# Reading an antibody interface on a phage-related protein

A lysine projects from a helix of the target, a bacterial phage-related protein, and meets both chains of the antibody Fv studied here. It offers a charged tip for salt bridges and a hydrocarbon stem for packing.

Target sequence: MKKFAFINDAAEREYKELPKEIQQDFGVSLKAIQENKKPFLHITPLKSIGVGVIELKINGSPAFRCVYIAKFMNTVIVLHSFKKTTNQVDKQAMKTLTQRYKELQVEISKIKKNN

Starting antibody: VH: EVQLVESGGGLVQPGGSLRLSCAASGFTLDFSIMNWVRQAPGKGLEWVGEILIGINFDTTHYAESVKGRFTISRDDSKNSLYLQMNSLKTEDTAVYYCARFGRNYDSDGQRVDGTAPWGQGTTVTVSS VL: DIVMTQTPLSLSVTPGQPASISCKSSQSFLYSYAKRYLNWVLQKPGQSPQRLIYEVSNRSSGVPDRFSGSGSGTDFTLKISRVEAEDVGVYYCMQGIKPSTFGQGTKLEIK

Modelled complex:
Amino acid sequence: MKKFAFINDAAEREYKELPKEIQQDFGVSLKAIQENKKPFLHITPLKSIGVGVIELKINGSPAFRCVYIAKFMNTVIVLHSFKKTTNQVDKQAMKTLTQRYKELQVEISKIKKNN
Amino acid sequence: EVQLVESGGGLVQPGGSLRLSCAASGFTLDFSIMNWVRQAPGKGLEWVGEILIGINFDTTHYAESVKGRFTISRDDSKNSLYLQMNSLKTEDTAVYYCARFGRNYDSDGQRVDGTAPWGQGTTVTVSS
Amino acid sequence: DIVMTQTPLSLSVTPGQPASISCKSSQSFLYSYAKRYLNWVLQKPGQSPQRLIYEVSNRSSGVPDRFSGSGSGTDFTLKISRVEAEDVGVYYCMQGIKPSTFGQGTKLEIK
């Protein structure tokens, strides 16, 4: 079973501020991914951010998103969670994801160097 | 068979403490929203607090009347839920129930929302 | 806090006749995820509570189809198409948004 982590404290705060049933629904799919099973929620790959970056989707009014990557360090890593709004909020979410993916790549590079 | 069993009730003086237990069987607490609900003699139901059991963390919320005095926790190895009650008052006298609210999932990730167990209750009496 | 107001508070019904219980919330349940927390609970005499209806209109396992829930916004209704002797008890509506709250209860008795 894979480990679980948030990329940073901000990602953890974002997730914990989601409505409780939204946290529960994302949590069930993230657990399935830890077990190397398909998530139960609909997904969208975000290849513009990086290979293996995947968005979990909860639709509705409002809608919610949780973006993860599970291809490094035997770990499911949550990069960003947010309430879906207009296109402007989507642009800010993509900017945040790009920054956090770069941070992850730096951390992976450090681990390889020290091994 | 899905079941919840409360225990740990009793007689306690004002200012005292008690710890209630809720043992779950027939399902795991994983991803459950578990609740404590109380009923004073001759009164209706009153929500006490909840625990959202998440991945690697739990989130708790409490009724204003018990906030700062009561703490909900769990033990995965025993599939059990606890209510630690401190600084007890006479108005805390009630039958205490544990119950599963909200969405429920089995170990295979399937929704089991049709099943919503309540325990049989445990009585707490706060009296001089 | 969201106040849940039930009417009537007491109901006496001849067996075989329908019954209806109203629940009004002080805040609207228009968001799709908020409906997930609107429940109906029955406490039979001498028993612990049991959930009858979840998410406004879904019957819990083992609940007869003579029970139905409906409503939206602030107005919710539990209906029993034909009351039976086993239906006696106190009915509560309940919302599970923070903090959770219950209605005052409606006592159903057989005439």

All structures and binding outcomes here are computed, not measured. Numbering is sequential along each chain rather than by an antibody scheme.

That lysine is target K20, and its helix continues through Q24, D25, V28 and K31. Each design is made from, and compared with, the best one so far, called the parent.

## 1. Heavy-chain F31Q/light-chain R36H

Q: What happens with glutamine in CDR-H1 and histidine in CDR-L1?

A: The design ranks lower, and the parent stays. Heavy-chain F31 lies against target G27, V28 and K31 and makes a backbone hydrogen bond to Q24. Light-chain R36 touches target E21 and forms a salt bridge with D25. The variant cannot be placed reliably, so its contacts are unknown, and neither replacement can be singled out.

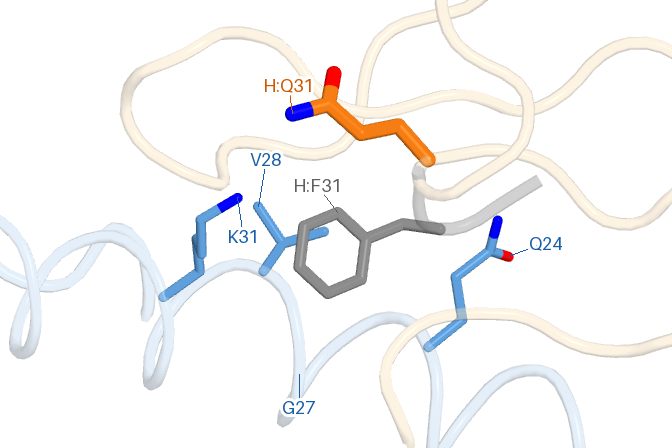
Heavy-chain F31Q laid onto the parent's pose, with the old side chain gray, the new one orange, and target Q24, G27, V28 and K31 blue. Dashes in these pictures mark polar contacts in a single prediction; the description keeps to bonds found in a majority of the models.

## 2. Heavy-chain L52R/light-chain Y33N

Q: How does arginine in CDR-H2 fare alongside asparagine in CDR-L1?

A: This pair ranks far lower and is dropped. In the parent, heavy-chain L52 rests against target K20 and Q23, while light-chain Y33 covers target P19, P62 and F64. Arginine might repel K20, and asparagine offers less packing surface than tyrosine, but the variant's pose is too uncertain to confirm either idea.

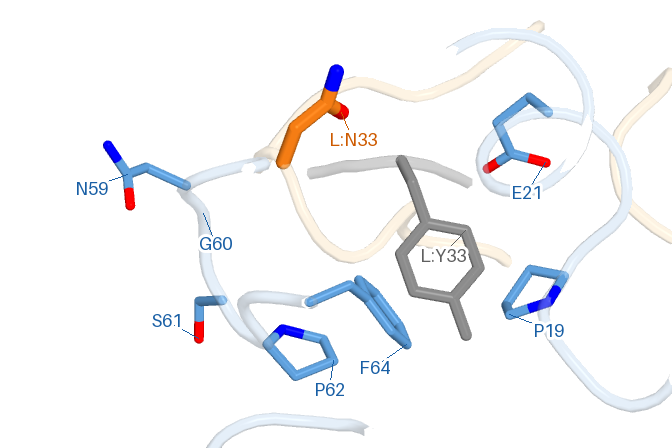
Light-chain Y33N laid onto the parent's pose, near target P19, E21, P62 and F64.

## 3. Heavy-chain G109W

Q: What follows when a CDR-H3 glycine becomes tryptophan?

A: It ranks higher and becomes the parent. Glycine only grazes target V28 and F40, whereas tryptophan packs against V28, K31 and A32 and hydrogen-bonds to E35. The indole seems suited to this patch, with a broad face for the helix and an NH for the acid. Nearby, heavy-chain S107 gains a backbone hydrogen bond to target K37, heavy-chain D108 gains a salt bridge to the same lysine, and heavy-chain R111 reaches target F40.

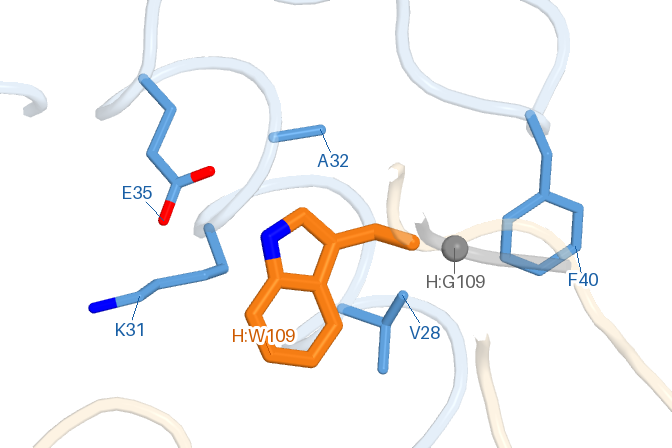
Heavy-chain G109W with target V28, K31, A32, E35 and F40.

## 4. Heavy-chain F57Q

Q: What is the effect of exchanging a CDR-H2 ring for an amide?

A: The replacement ranks lower and is discarded. Phenylalanine sits against target F6, Y15 and K16, but glutamine finds no lasting partner. Heavy-chain I55 picks up target Y15 and G27, apparently too little to make up for a ring in this aromatic patch.

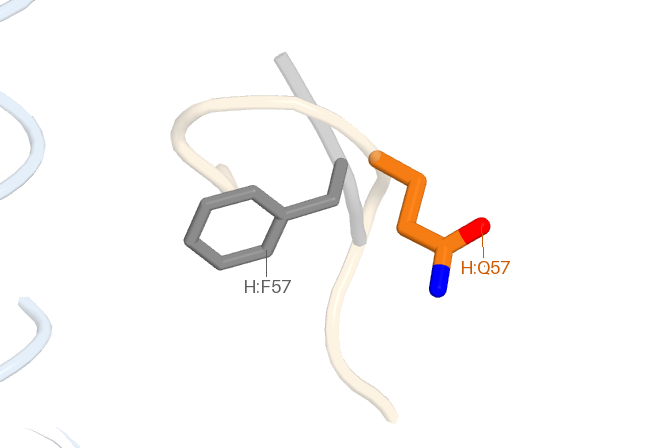
Heavy-chain F57Q, with the parent laid onto the new pose and no target residue close enough to draw.

## 5. Heavy-chain R111T/light-chain L30T

Q: Where does a design with threonines in CDR-H3 and CDR-L1 land?

A: It ranks about level with the parent, which is retained. Heavy-chain T111 packs against target F40 as arginine does, suggesting that this contact needs no positive charge. Light-chain L30 has no stable contact, and its replacement merely brushes target S61.

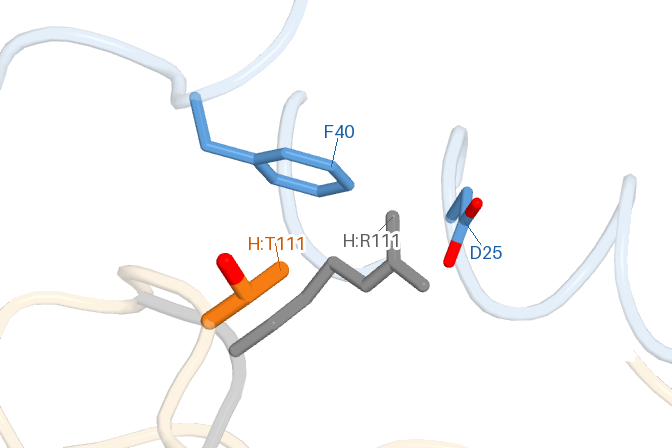
Heavy-chain R111T with target D25 and F40.

## 6. Heavy-chain S32Q/light-chain Y33L

Q: What comes of glutamine in CDR-H1 together with leucine in CDR-L1?

A: The ranking is essentially unchanged, and neither is kept. Heavy-chain position 32 skims target Q24 with either side chain. Light-chain Y33 has no persistent contact in this parent, unlike in the starting design, so there may be little to lose. Leucine grazes target S61, and neighbouring light-chain S32 now packs there.

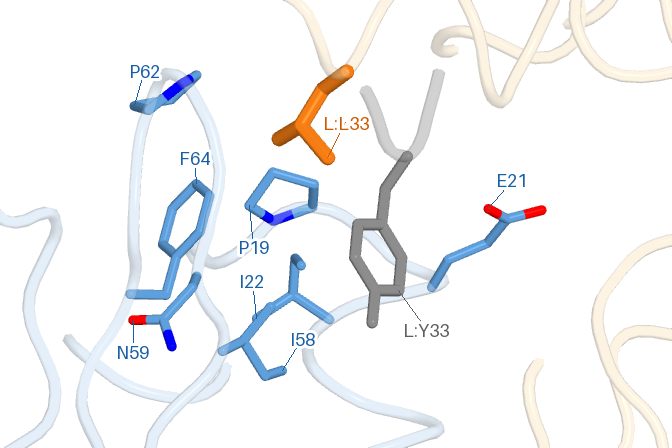
Light-chain Y33L near target P19, E21, I22, P62 and F64.

## 7. Light-chain Y33L

Q: How does that CDR-L1 leucine do alone?

A: Again the design ranks about the same, leaving the parent in place. This time leucine settles against target I22 and F64, where tyrosine has no stable hold. The pairing is chemically reasonable, but added hydrophobic contact does not always improve predicted binding.

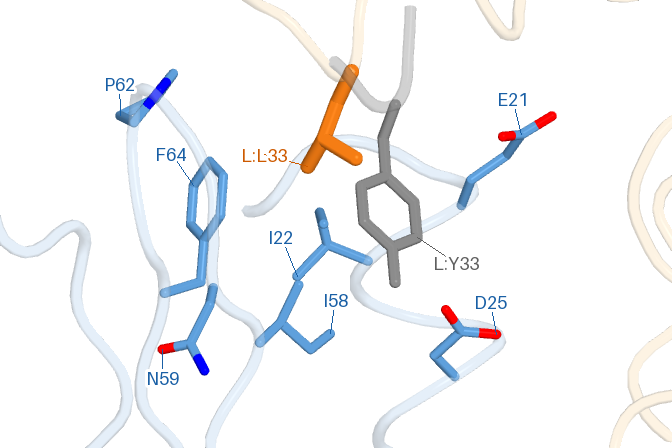
Light-chain Y33L near target E21, I22, D25, P62 and F64.

## 8. Light-chain G96D

Q: What happens when aspartate replaces a CDR-L3 glycine?

A: Aspartate ranks lower, so glycine stays. The backbone hydrogen bond to target K20 disappears, and no salt bridge takes its place. Heavy-chain F31 also loses target Q24, G27 and V28, while heavy-chain I53 takes up Q24 and V28. Such distant changes suggest that the added side chain shifts how the antibody sits.

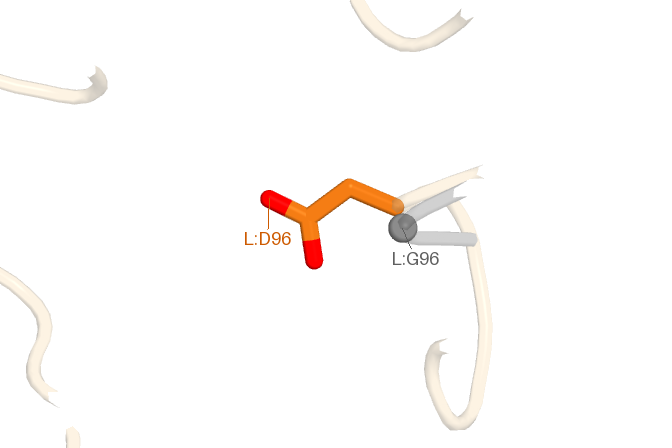
Light-chain G96D, with the parent laid onto the new pose and no target residue within drawing range.

## 9. Heavy-chain I33S

Q: How does a small polar residue compare with isoleucine in CDR-H1?

A: The two rank about equally, and the parent carries on. Serine gives up isoleucine's packing against target K20 and Q24. Other contacts rearrange: heavy-chain R103, for example, loses its backbone hydrogen bond to target Q24, while heavy-chain I53 gains one and heavy-chain I55 reaches target Y15 and G27. The gains may offset the losses.

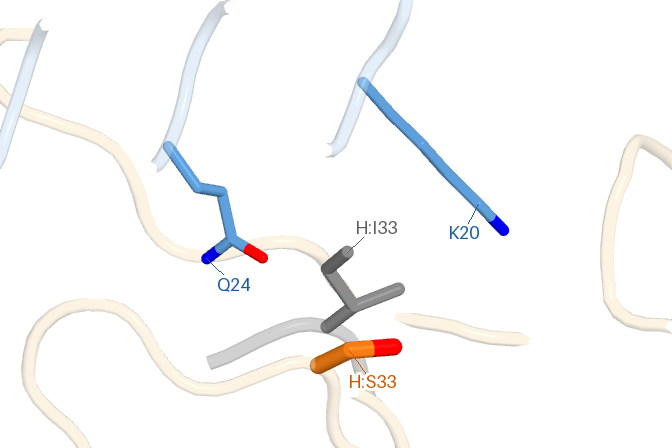
Heavy-chain I33S with target K20 and Q24.

## 10. Heavy-chain F31M

Q: What does methionine do in place of this CDR-H1 phenylalanine?

A: It ranks lower and is not carried forward. Methionine keeps neither the packing against target G27, V28 and K31 nor the backbone hydrogen bond to Q24. Heavy-chain I33, E50 and L52 also lose their packing against target K20, although heavy-chain H61 gains some. Hydrophobicity alone seems insufficient here; a flat, rigid ring may fit better over the helix's glycine.

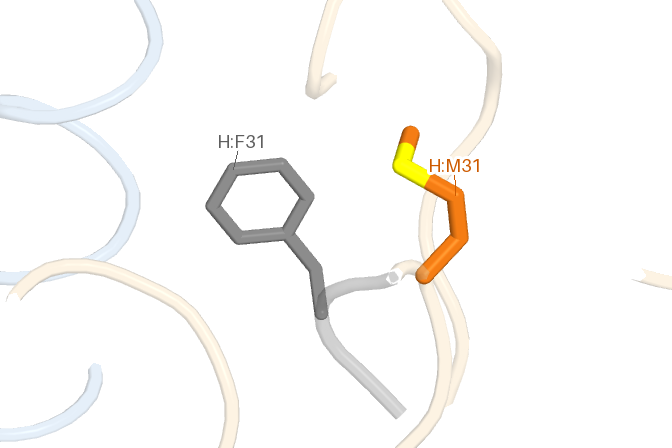
Heavy-chain F31M, with the parent laid onto the new pose and no target residue near enough to show.

## 11. Heavy-chain E50Q

Q: What results from neutralizing this CDR-H2 glutamate?

A: The rank holds about steady, and the parent is unchanged. Glutamine still lies against target K20, with a hydrogen bond replacing the salt bridge. That lysine gains heavy-chain H61 as a partner and loses light-chain Y37 and G96. A neutral polar group appears adequate at this position.

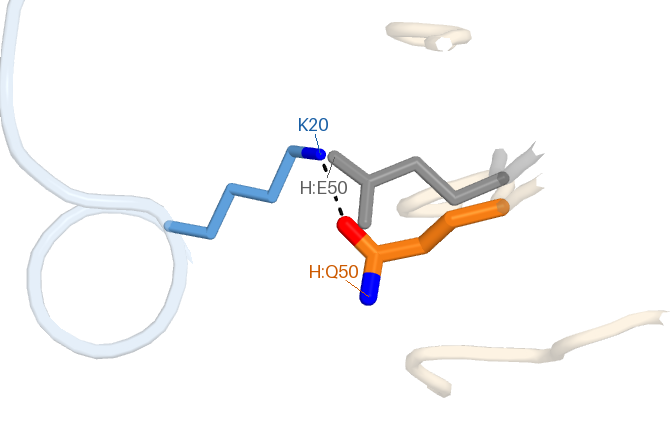
Heavy-chain E50Q with target K20.

## 12. Heavy-chain W109G/light-chain A34S

Q: How does restoring the CDR-H3 glycine play out, with serine added in CDR-L1?

A: The combination ranks lower, so the parent stands. Glycine gives up the packing against target V28, K31 and A32 and the hydrogen bond to E35. The loop's neighbouring contacts with target K37 and F40 go too. Light-chain position 34 makes no lasting contact either way, which, together with design 3, points to the missing tryptophan.

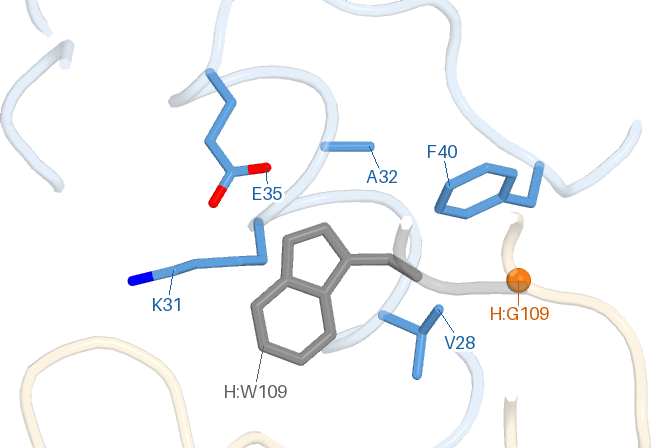
Heavy-chain W109G with target V28, K31, A32, E35 and F40.

## 13. Heavy-chain F57N

Q: Where does asparagine at this CDR-H2 position leave the design?

A: It ranks lower, and phenylalanine remains. Like glutamine, asparagine fails to hold target F6, Y15 and K16. Heavy-chain F31 also loses target Q24, G27 and V28, which heavy-chain I53 and I55 take up. Both amides fall short, supporting the inference that this patch prefers a ring.

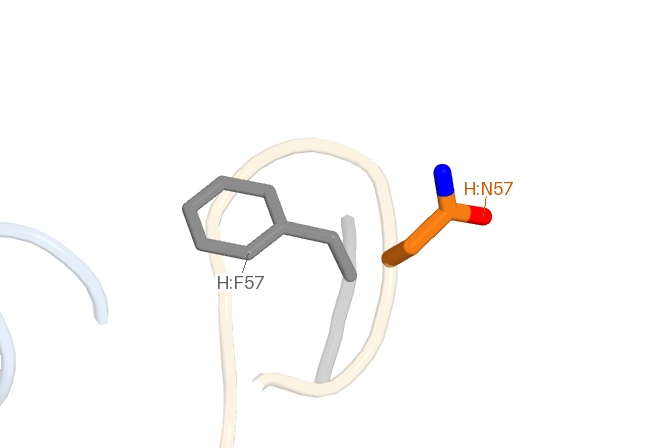
Heavy-chain F57N, with the parent laid onto the new pose and no target residue close enough to appear.

## 14. Light-chain Y31N/R36N

Q: What do two asparagines in CDR-L1 bring?

A: Together they rank higher, and this design becomes the parent. Light-chain Y31 packs against target P62, which its replacement only brushes. Light-chain R36 forms a salt bridge with target D25, whereas asparagine just grazes E21. These thinner contacts do not explain the gain, and neither replacement can be credited alone.

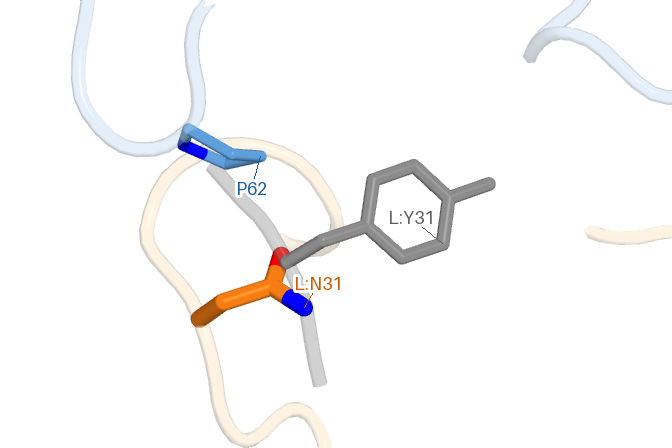
Light-chain Y31N beside target P62, with the parent laid onto the new pose.

## 15. Heavy-chain L52D/light-chain S100E

Q: How do acidic residues in CDR-H2 and CDR-L3 fare?

A: The design ranks far lower and is set aside. Heavy-chain L52 rests against target Q23; aspartate instead meets K20 and forms a salt bridge. Meanwhile, heavy-chain I33 and E50 stop packing against that lysine, and heavy-chain R103 loses its backbone hydrogen bond to target Q24. Light-chain S100 skims target K20, but glutamate finds no stable partner. Crowding acids near heavy-chain E50 may cost more than the new bridge returns, though the two replacements cannot be separated.

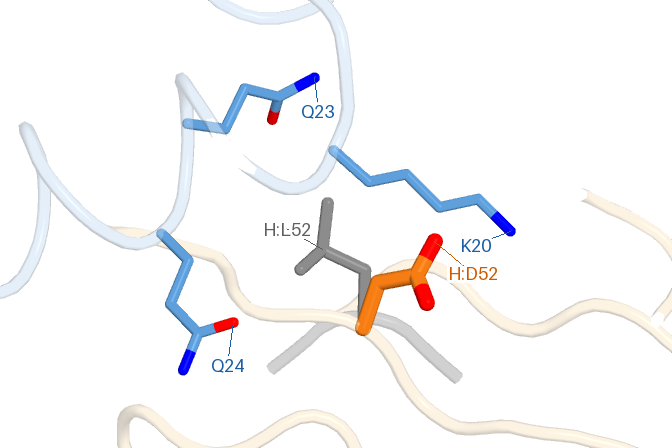
Heavy-chain L52D with target K20, Q23 and Q24.

## 16. Heavy-chain N56G/F57Y

Q: What happens with glycine and tyrosine side by side in CDR-H2?

A: This pair ranks higher, and both are kept. Glycine gives up asparagine's contact with target F4. Tyrosine loses target F6 but retains Y15 and K16 and adds a hydrogen bond to Q23. Heavy-chain I55 also gains target Y15 and G27. A ring bearing a hydroxyl may suit the site, and glycine may let the loop settle, but their separate contributions are unknown.

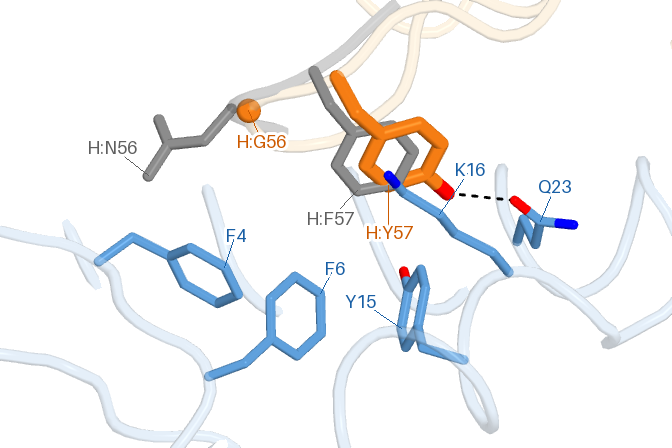
Heavy-chain N56G/F57Y with target F4, F6, Y15, K16 and Q23.

## The resulting antibody

Design 16 is the best overall, carrying heavy-chain N56G/F57Y/G109W and light-chain Y31N/R36N. It ranks far higher than the start, and its interface is predicted with confidence.

Final antibody: VH: EVQLVESGGGLVQPGGSLRLSCAASGFTLDFSIMNWVRQAPGKGLEWVGEILIGIGYDTTHYAESVKGRFTISRDDSKNSLYLQMNSLKTEDTAVYYCARFGRNYDSDWQRVDGTAPWGQGTTVTVSS VL: DIVMTQTPLSLSVTPGQPASISCKSSQSFLNSYAKNYLNWVLQKPGQSPQRLIYEVSNRSSGVPDRFSGSGSGTDFTLKISRVEAEDVGVYYCMQGIKPSTFGQGTKLEIK

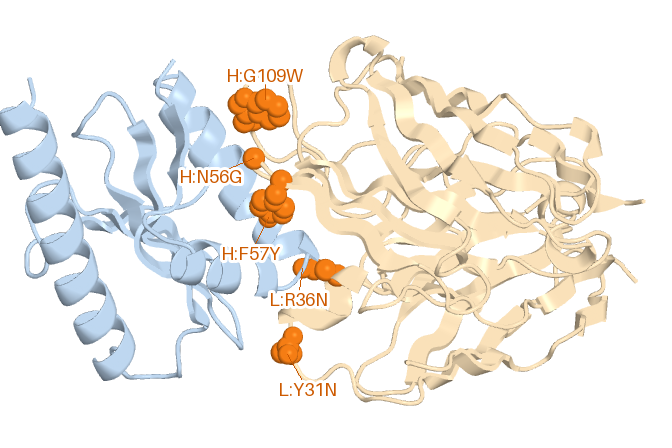
The whole final complex, with the target pale blue, the antibody pale orange, and side chains that differ from the start as orange spheres.

## What this target wants

The predictions favor aromatic heavy-chain residues against the target's helices: phenylalanine at 31 over target G27, V28 and K31; tryptophan at 109 against target V28, K31 and A32, bonding to E35; and a ring at 57 against target Y15 and K16, best as tyrosine paired with heavy-chain G56. Heavy-chain I55, R103, Y105 and D108 add packing and polar contacts, though none is tested by replacement.

Around target K20, the predictions favor glycine at light-chain 96, glutamate or glutamine at heavy-chain 50, and probably leucine at heavy-chain 52. In CDR-L1, they favor asparagines at 31 and 36 as a pair. Heavy-chain 32, 33 and 111 and light-chain 30 and 33 each tolerate some change.

For predicted binding, avoid stripping the rings from heavy-chain 31, 57 and 109, or adding acids simply because a lysine is nearby. Be wary of either charge at heavy-chain 52, since both such designs rank far lower, although each carries a second replacement.